# An antibody Fv against a Bacteroidales helix-turn-helix domain protein

The starting design was an antibody Fv that sat across helices and adjoining loops of its target, a helix-turn-helix domain protein from Bacteroidales. All structures and binding outcomes here were predicted by computation, and none came from an assay.

Target sequence: MKSPIELYVSKKAKEHRLAKGWSLRYLADCMNVSHTFIKNIEDPESDKAYNLDHINMLAKVFECKISDLLPTYPLD

Starting design, numbered sequentially along each chain: VH: QVQLVQSGAEVKKPGASVKVSCKASGYTFTRFSINWVRQAPGQGLEWMGEIFKRLDRIYYDEKFQGRVTMTRDTSISTAYMELSRLRSDDTAVYYCARGYRPADRALYYWGQGTTVTVSS VL: DIQMTQSPSFLSASVGDRVTITCRASQSIDNFLAWYQQKPEKAPKRLIYKATTLSSGVPSRFSGSGSGTEFTLTISSLQPEDFATYYCQQYDGVLRTFGQGTKLEIK

The predicted pose of the binder on its target:
């Protein structure tokens, strides 16, 4: 099970991907990770999550702020 | 108005190289990838590759890996495709193309095409 | 590598006919498929993207359907200006693949 902050980041990244109209495979290619890696992270039932280096790369790929992918306040 | 204007027709001998240019106007050049597609006479469309400014990535179709080089000069909004060790079956019309918006990965704006003829 | 197979390769029809062209992917591409029309000595024109979305300025007689591995382009009432070659293209990942094309002739 992902932690609350891991779920938040996964959801935000998925929202950005969908807003751009991008496939899982395209995002994976951009991040130089496997398609399965992105698929598992976007599955809320998986324990896979983005690490800090991934979040930095997501911001580069989406052309957004790192803070756009993170909550403003801590989560429980 | 978005325009992609390509260099003129080329006639080459087998074994030579050709470099086709694609000059962009009417948009922010660095926000879009440029794709290259070719079409041999009487044949279908064939995707060759894509040059990304973002992430310093260039992707080639496996068929052209080792013979194709895609570059661009952002100071003059121009993309280039160079194909080396030409063969007669490289005779084709070569197109540059981009998506409608930066995130659009389907091709919408196309250059007029550059005819490359490879003959003995 | 994802292969795209179109059928038929060649099609002859009359003005006013309903025409359907099929495209099959060798593995699922979700809805990341585009359709192009190409007339002789012209660059391709995108008709449809995301399998079903009409590009701006494309007549409503064109429609796309399908997802996964099977896709169709339909022209509901064929017009004289529709004779052309039609291509599908997958764009699921970075690598793209075109179908071999369908040449549509008007009787």

Heavy-chain CDR-H2 met target Cys30, Val61 and Glu63, while CDR-H3 reached target Lys20, Trp22 and Tyr26. Light-chain CDR-L1 rested on target Trp22 and Ser23, and CDR-L3 ran along target Ser23, Arg25, Tyr26 and Asp29. Each variant was made from, and compared with, the best design so far, called the incumbent.

## CDR-L1 and CDR-H2

The light-chain mutation p.Phe32Leu replaced a CDR-L1 ring that lay against target Trp22 and Ser23. The variant was predicted to bind more weakly. It could not be placed reliably on the target, so its contacts were unknown, but a flat aromatic face probably suited this surface better than a smaller, branched side chain.

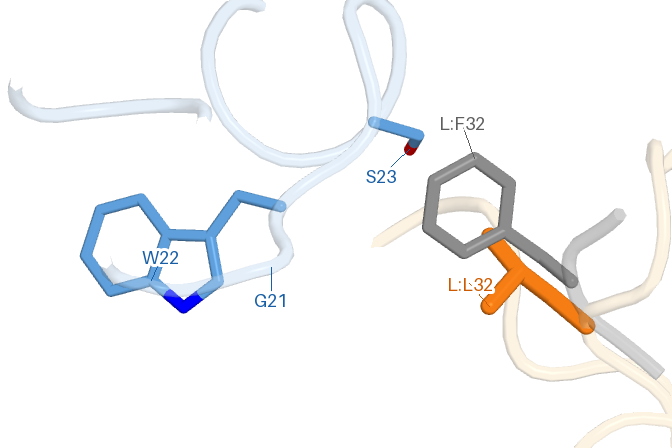
Light-chain p.Phe32Leu beside target Gly21, Trp22 and Ser23, with the old side chain gray, the new one orange and target residues blue. In every panel, a dashed line is a polar contact in that particular model; only those that persist from model to model count as bonds in the text.

In CDR-H2, heavy-chain p.Arg57Trp exchanged an arginine that touched target Cys30 and hydrogen-bonded to its backbone. This came out behind in the prediction, with no dependable binding orientation. A rigid indole may have been unable to reach the backbone as the flexible arginine had.

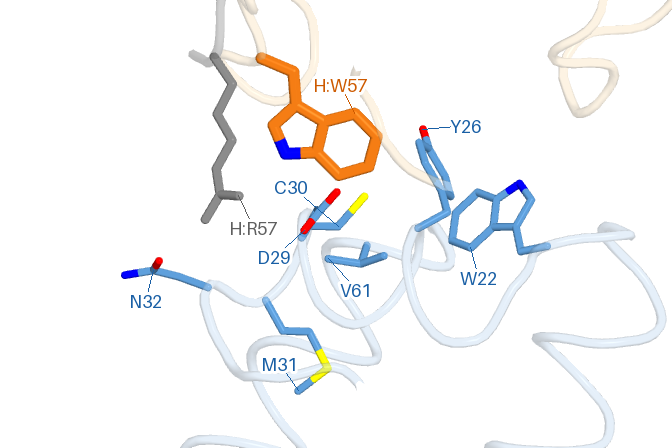
Heavy-chain p.Arg57Trp among target residues including Tyr26, Asp29, Cys30 and Val61.

Light-chain p.Gln27Leu altered a CDR-L1 residue that only grazed target Arg25. Predicted binding was essentially unchanged, and the starting design remained the incumbent. Leucine made the same marginal contact, consistent with a peripheral position. A salt bridge appeared between heavy-chain Lys53 and target Glu63 without a net benefit.

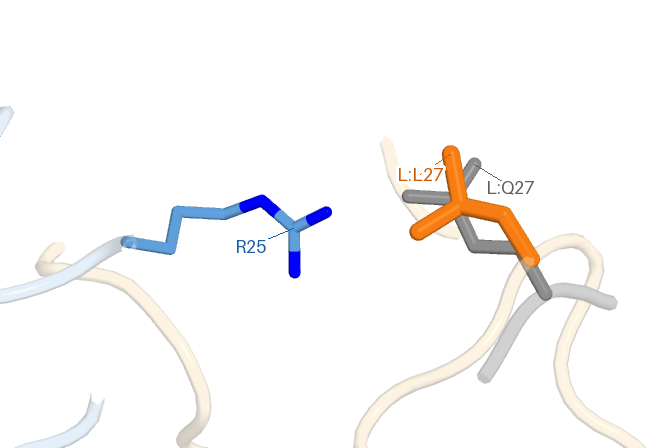
Light-chain p.Gln27Leu near target Arg25.

## The heavy chain at target Lys20, Trp22 and Tyr26

Heavy-chain p.Ala103Asp put an acid into CDR-H3, where alanine had contacted target Lys20 and made a backbone hydrogen bond to target Trp22. The mutation was predicted to boost binding and was carried forward. Aspartate lay against both residues and formed a salt bridge with the lysine, the likely source of the gain. Elsewhere, heavy-chain Arg57 lost its packing against target Cys30.

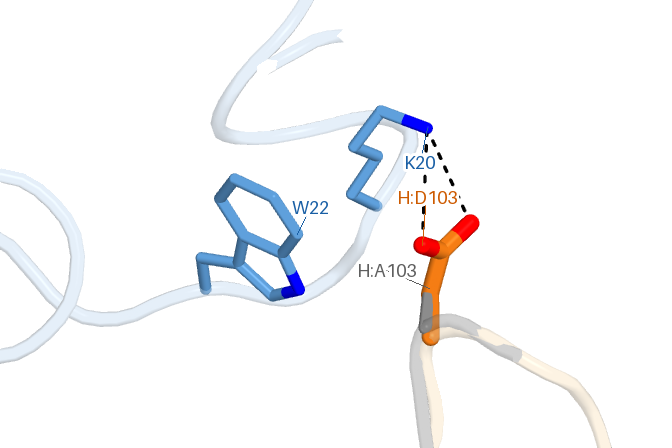
Heavy-chain p.Ala103Asp with target Lys20 and Trp22.

The heavy-chain pair p.Ser33Asn/p.Phe52Asn changed a CDR-H1 serine with no lasting target contact and a CDR-H2 phenylalanine that brushed target Tyr26. This variant came out ahead in the prediction and became the incumbent. Asn52 hydrogen-bonded to that tyrosine, while Asn33 only skimmed it. Heavy-chain Lys53 gained a salt bridge with target Glu63, heavy-chain Leu55 met target Met57, and heavy-chain Asp103 sat near the like charge of target Glu63. The new hydrogen bond plausibly helped, but neither mutation was tested alone.

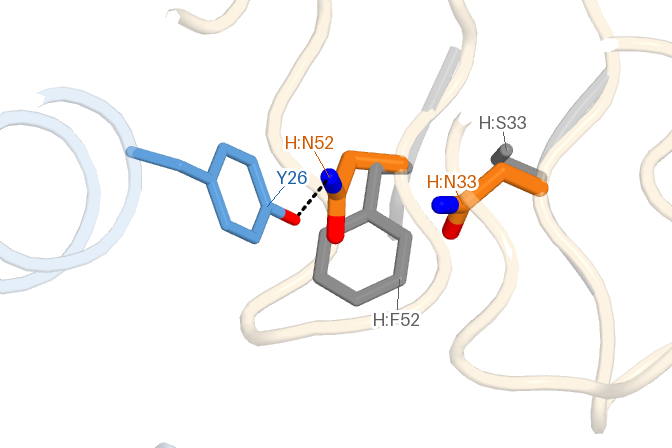
Heavy-chain p.Ser33Asn/p.Phe52Asn around target Tyr26.

Heavy-chain p.Asp103Leu replaced the aspartate, which in this incumbent paired with target Lys20 and made a backbone hydrogen bond to target Trp22. The variant was predicted to bind far more weakly. Leucine touched both residues but made neither polar interaction, and several contacts shifted elsewhere. Hydrophobic contact apparently could not replace those bonds, even with the like charge near target Glu63 removed.

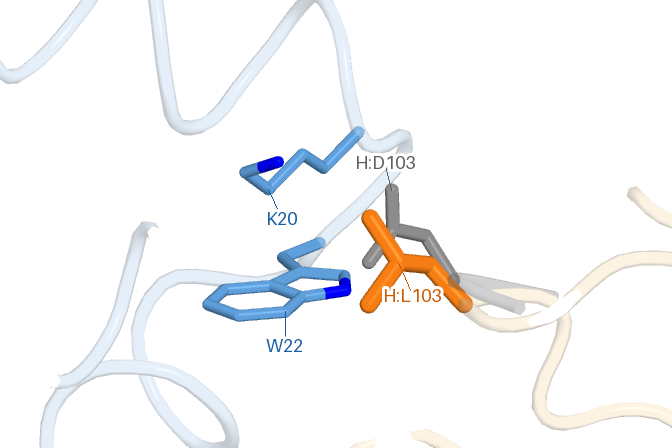
Heavy-chain p.Asp103Leu with target Lys20 and Trp22.

## CDR-L3 at target Ser23 and Arg25

Light-chain p.Asp92Trp replaced an aspartate that hydrogen-bonded to target Ser23 and formed a salt bridge with target Arg25. It came out far behind in the prediction, and no trustworthy complex emerged. Losing the charge pair while adding a bulky ring at a polar site was the likely cause.

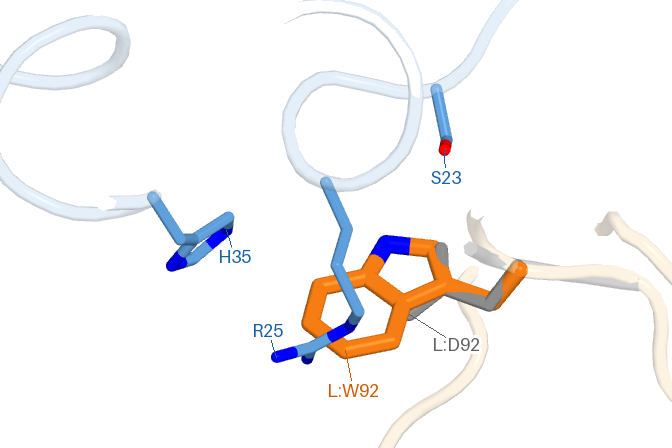
Light-chain p.Asp92Trp, overlaid on the earlier design's pose, with target Ser23, Arg25 and His35.

Next door, light-chain p.Gly93Ile added a side chain where glycine had lightly touched target Ser23, Arg25, Tyr26 and Asp29. This was predicted to diminish binding. Isoleucine pressed against target Arg25, and target Asp29 gained a salt bridge with heavy-chain Arg57 and a hydrogen bond with heavy-chain Tyr59. However, Arg57 lost its hydrogen bonds to the target backbone at Asp29 and Cys30, and heavy-chain Leu55 left target Met57. The added bulk may have shifted how the whole Fv sat.

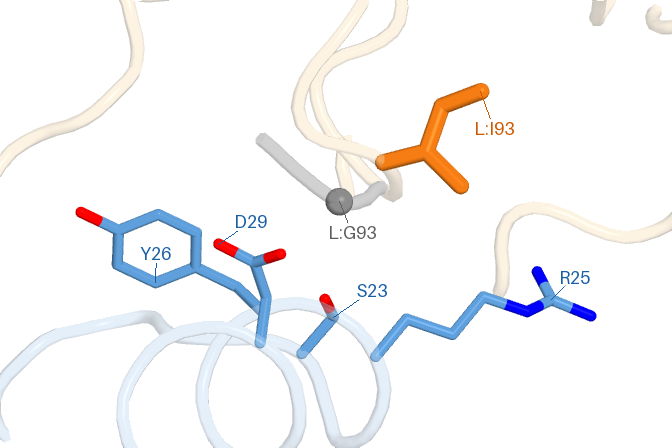
Light-chain p.Gly93Ile with target Ser23, Arg25, Tyr26 and Asp29.

## The base of CDR-H3

Heavy-chain p.Gly99Pro changed a glycine that had no persistent contact with the target. The variant was predicted to bind more tightly and became the incumbent. Proline made no steady contact either, so the contacts did not explain the gain. One possibility was that its ring restricted CDR-H3 to a shape suited to binding.

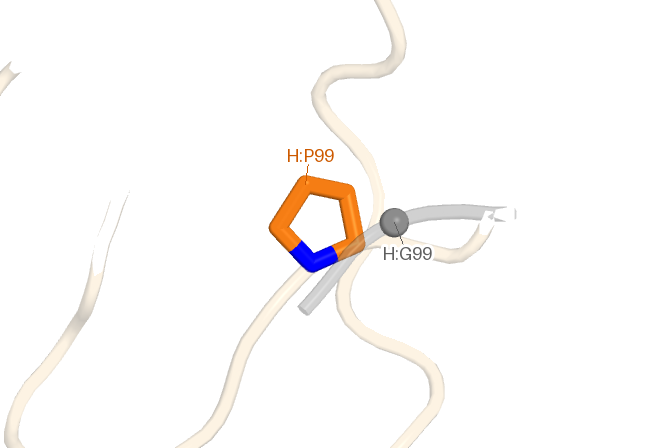
Heavy-chain p.Gly99Pro, with no target residue close enough to be drawn.

## CDR-H2 and CDR-L3 against the target helices

Heavy-chain p.Arg54Lys altered a CDR-H2 arginine that lay on target Trp22 and Val61, hydrogen-bonded to the latter's backbone and paired with target Glu63, close to the like charge of target Lys20. The prediction came out about level, so the incumbent stayed. Lysine kept the packing but neither the hydrogen bond nor the salt bridge, suggesting that the arginine's polar contacts brought little net benefit.

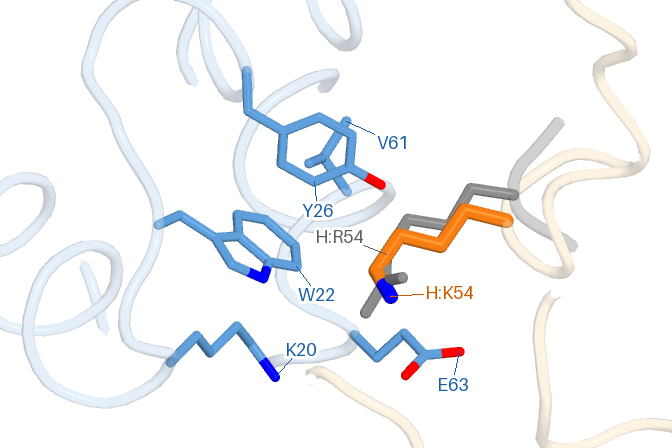
Heavy-chain p.Arg54Lys with target Lys20, Trp22, Tyr26, Val61 and Glu63.

Light-chain p.Val94Leu lengthened a CDR-L3 residue that sat against target Tyr26 and Asp29 and made a backbone hydrogen bond to the latter. The variant was predicted to bind more weakly. Leucine retained all these contacts, leaving the cause unclear, though the shorter, beta-branched valine may have fitted more comfortably.

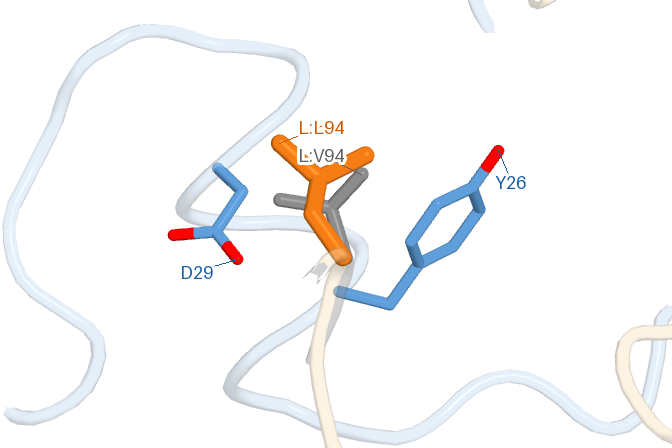
Light-chain p.Val94Leu beside target Tyr26 and Asp29.

With heavy-chain p.Arg54Val, a small hydrophobic residue replaced the arginine spanning target Trp22, Val61 and Glu63. This was predicted to boost binding and was kept. Valine nestled against target Cys30 and Val61, giving up the salt bridge but also removing a positive charge near target Lys20. Since lysine had made no difference, the site seemed to prefer compact nonpolar packing to a long cationic side chain.

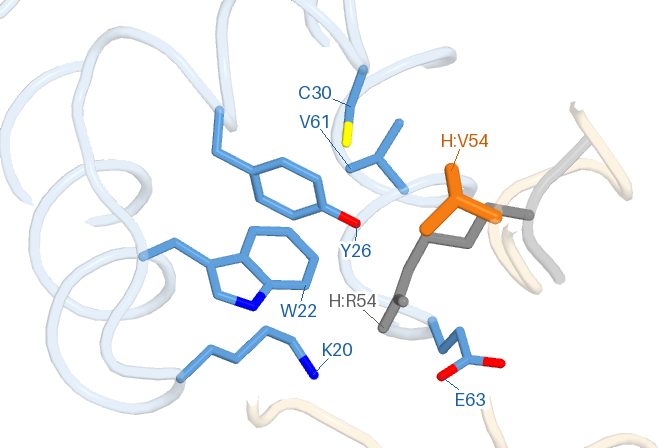
Heavy-chain p.Arg54Val with target Lys20, Trp22, Tyr26, Cys30, Val61 and Glu63.

## The heavy chain at target Lys20 and Glu63

Heavy-chain p.Asp103Pro replaced the CDR-H3 aspartate that bonded to target Lys20 and Trp22. It came out behind in the prediction. Proline only skirted target Leu18 through Gly21, and light-chain Phe32 lost contact with target Trp22, although a few contacts formed elsewhere. With neither a charge nor a backbone amide hydrogen, proline probably could not anchor the loop in the same way.

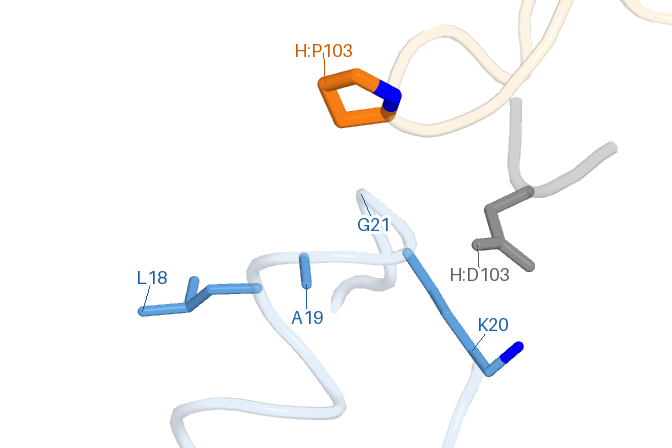
Heavy-chain p.Asp103Pro, with the old binder overlaid on the new pose, beside target Leu18, Ala19, Lys20 and Gly21.

In CDR-H2, heavy-chain p.Lys53Leu exchanged the lysine that formed a salt bridge with target Glu63. The mutation was predicted to diminish binding greatly. Leucine found no stable partner, heavy-chain Asn52 lost its hydrogen bond to target Tyr26, and heavy-chain Val54 and Leu55 shifted their contacts. The lysine may have held the loop in register, particularly once heavy-chain Arg54 was no longer there to pair with the same glutamate.

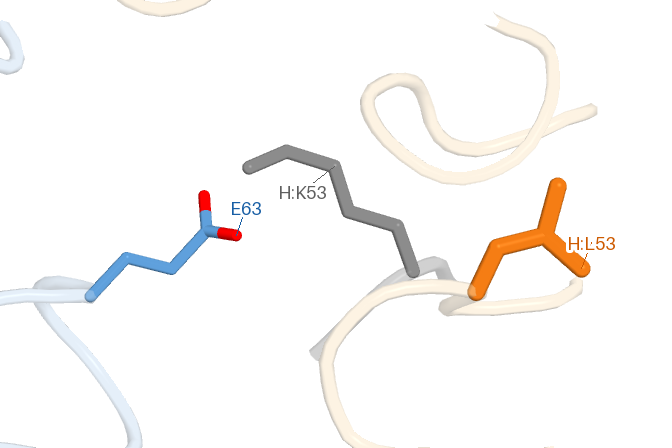
Heavy-chain p.Lys53Leu near target Glu63.

Heavy-chain p.Asp103Tyr put a phenol in place of the aspartate that paired with target Lys20 and lay near target Glu63. Predicted binding was about the same, and the incumbent was retained. Tyrosine rested on target Lys20, Trp22 and Glu63, kept the backbone hydrogen bond to the tryptophan and added a hydrogen bond to the glutamate. These contacts, with relief of the like-charge pairing, apparently offset the lost salt bridge.

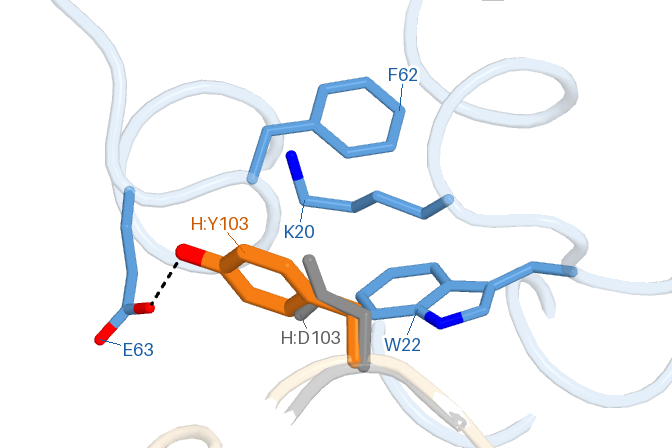
Heavy-chain p.Asp103Tyr with target Lys20, Trp22, Phe62 and Glu63.

## The whole interface

The best design carried heavy-chain p.Ser33Asn/p.Phe52Asn/p.Arg54Val/p.Gly99Pro/p.Ala103Asp with an unchanged light chain. It was predicted to bind far more tightly than the starting design, and its interface was modelled with confidence.

Final design: VH: QVQLVQSGAEVKKPGASVKVSCKASGYTFTRFNINWVRQAPGQGLEWMGEINKVLDRIYYDEKFQGRVTMTRDTSISTAYMELSRLRSDDTAVYYCARPYRPDDRALYYWGQGTTVTVSS VL: DIQMTQSPSFLSASVGDRVTITCRASQSIDNFLAWYQQKPEKAPKRLIYKATTLSSGVPSRFSGSGSGTEFTLTISSLQPEDFATYYCQQYDGVLRTFGQGTKLEIK

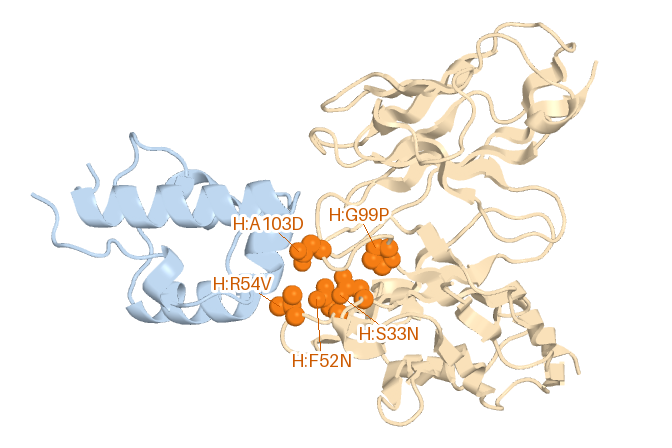
The final complex, with the target pale blue, the binder pale orange and side chains that differ from the start as orange spheres.

In heavy-chain CDR-H2, the predictions favored polar anchors around a small hydrophobic patch. Lys53 paired with target Glu63, Arg57 bonded to the backbone of target Cys30, and Asn52, introduced together with heavy-chain Asn33, bonded to target Tyr26. Between them, compact Val54 covered target Cys30 and Val61, and Leu55 met target Met57 and Lys60.

In heavy-chain CDR-H3, they favored proline at position 99 and a side chain at 103 with a polar partner, either aspartate for target Lys20 or tyrosine for target Glu63. Heavy-chain Arg105 lay on target Tyr26 but was never varied. On the light chain, they favored aromatic Phe32 against target Trp22, acidic Asp92 against target Arg25, glycine at 93, and short Val94 against target Tyr26 and Asp29.

The predictions argued against trading the charged anchors for hydrophobic side chains, placing proline at heavy-chain 103, replacing the light-chain Phe32 ring with leucine, or adding bulk at light-chain positions 92 to 94.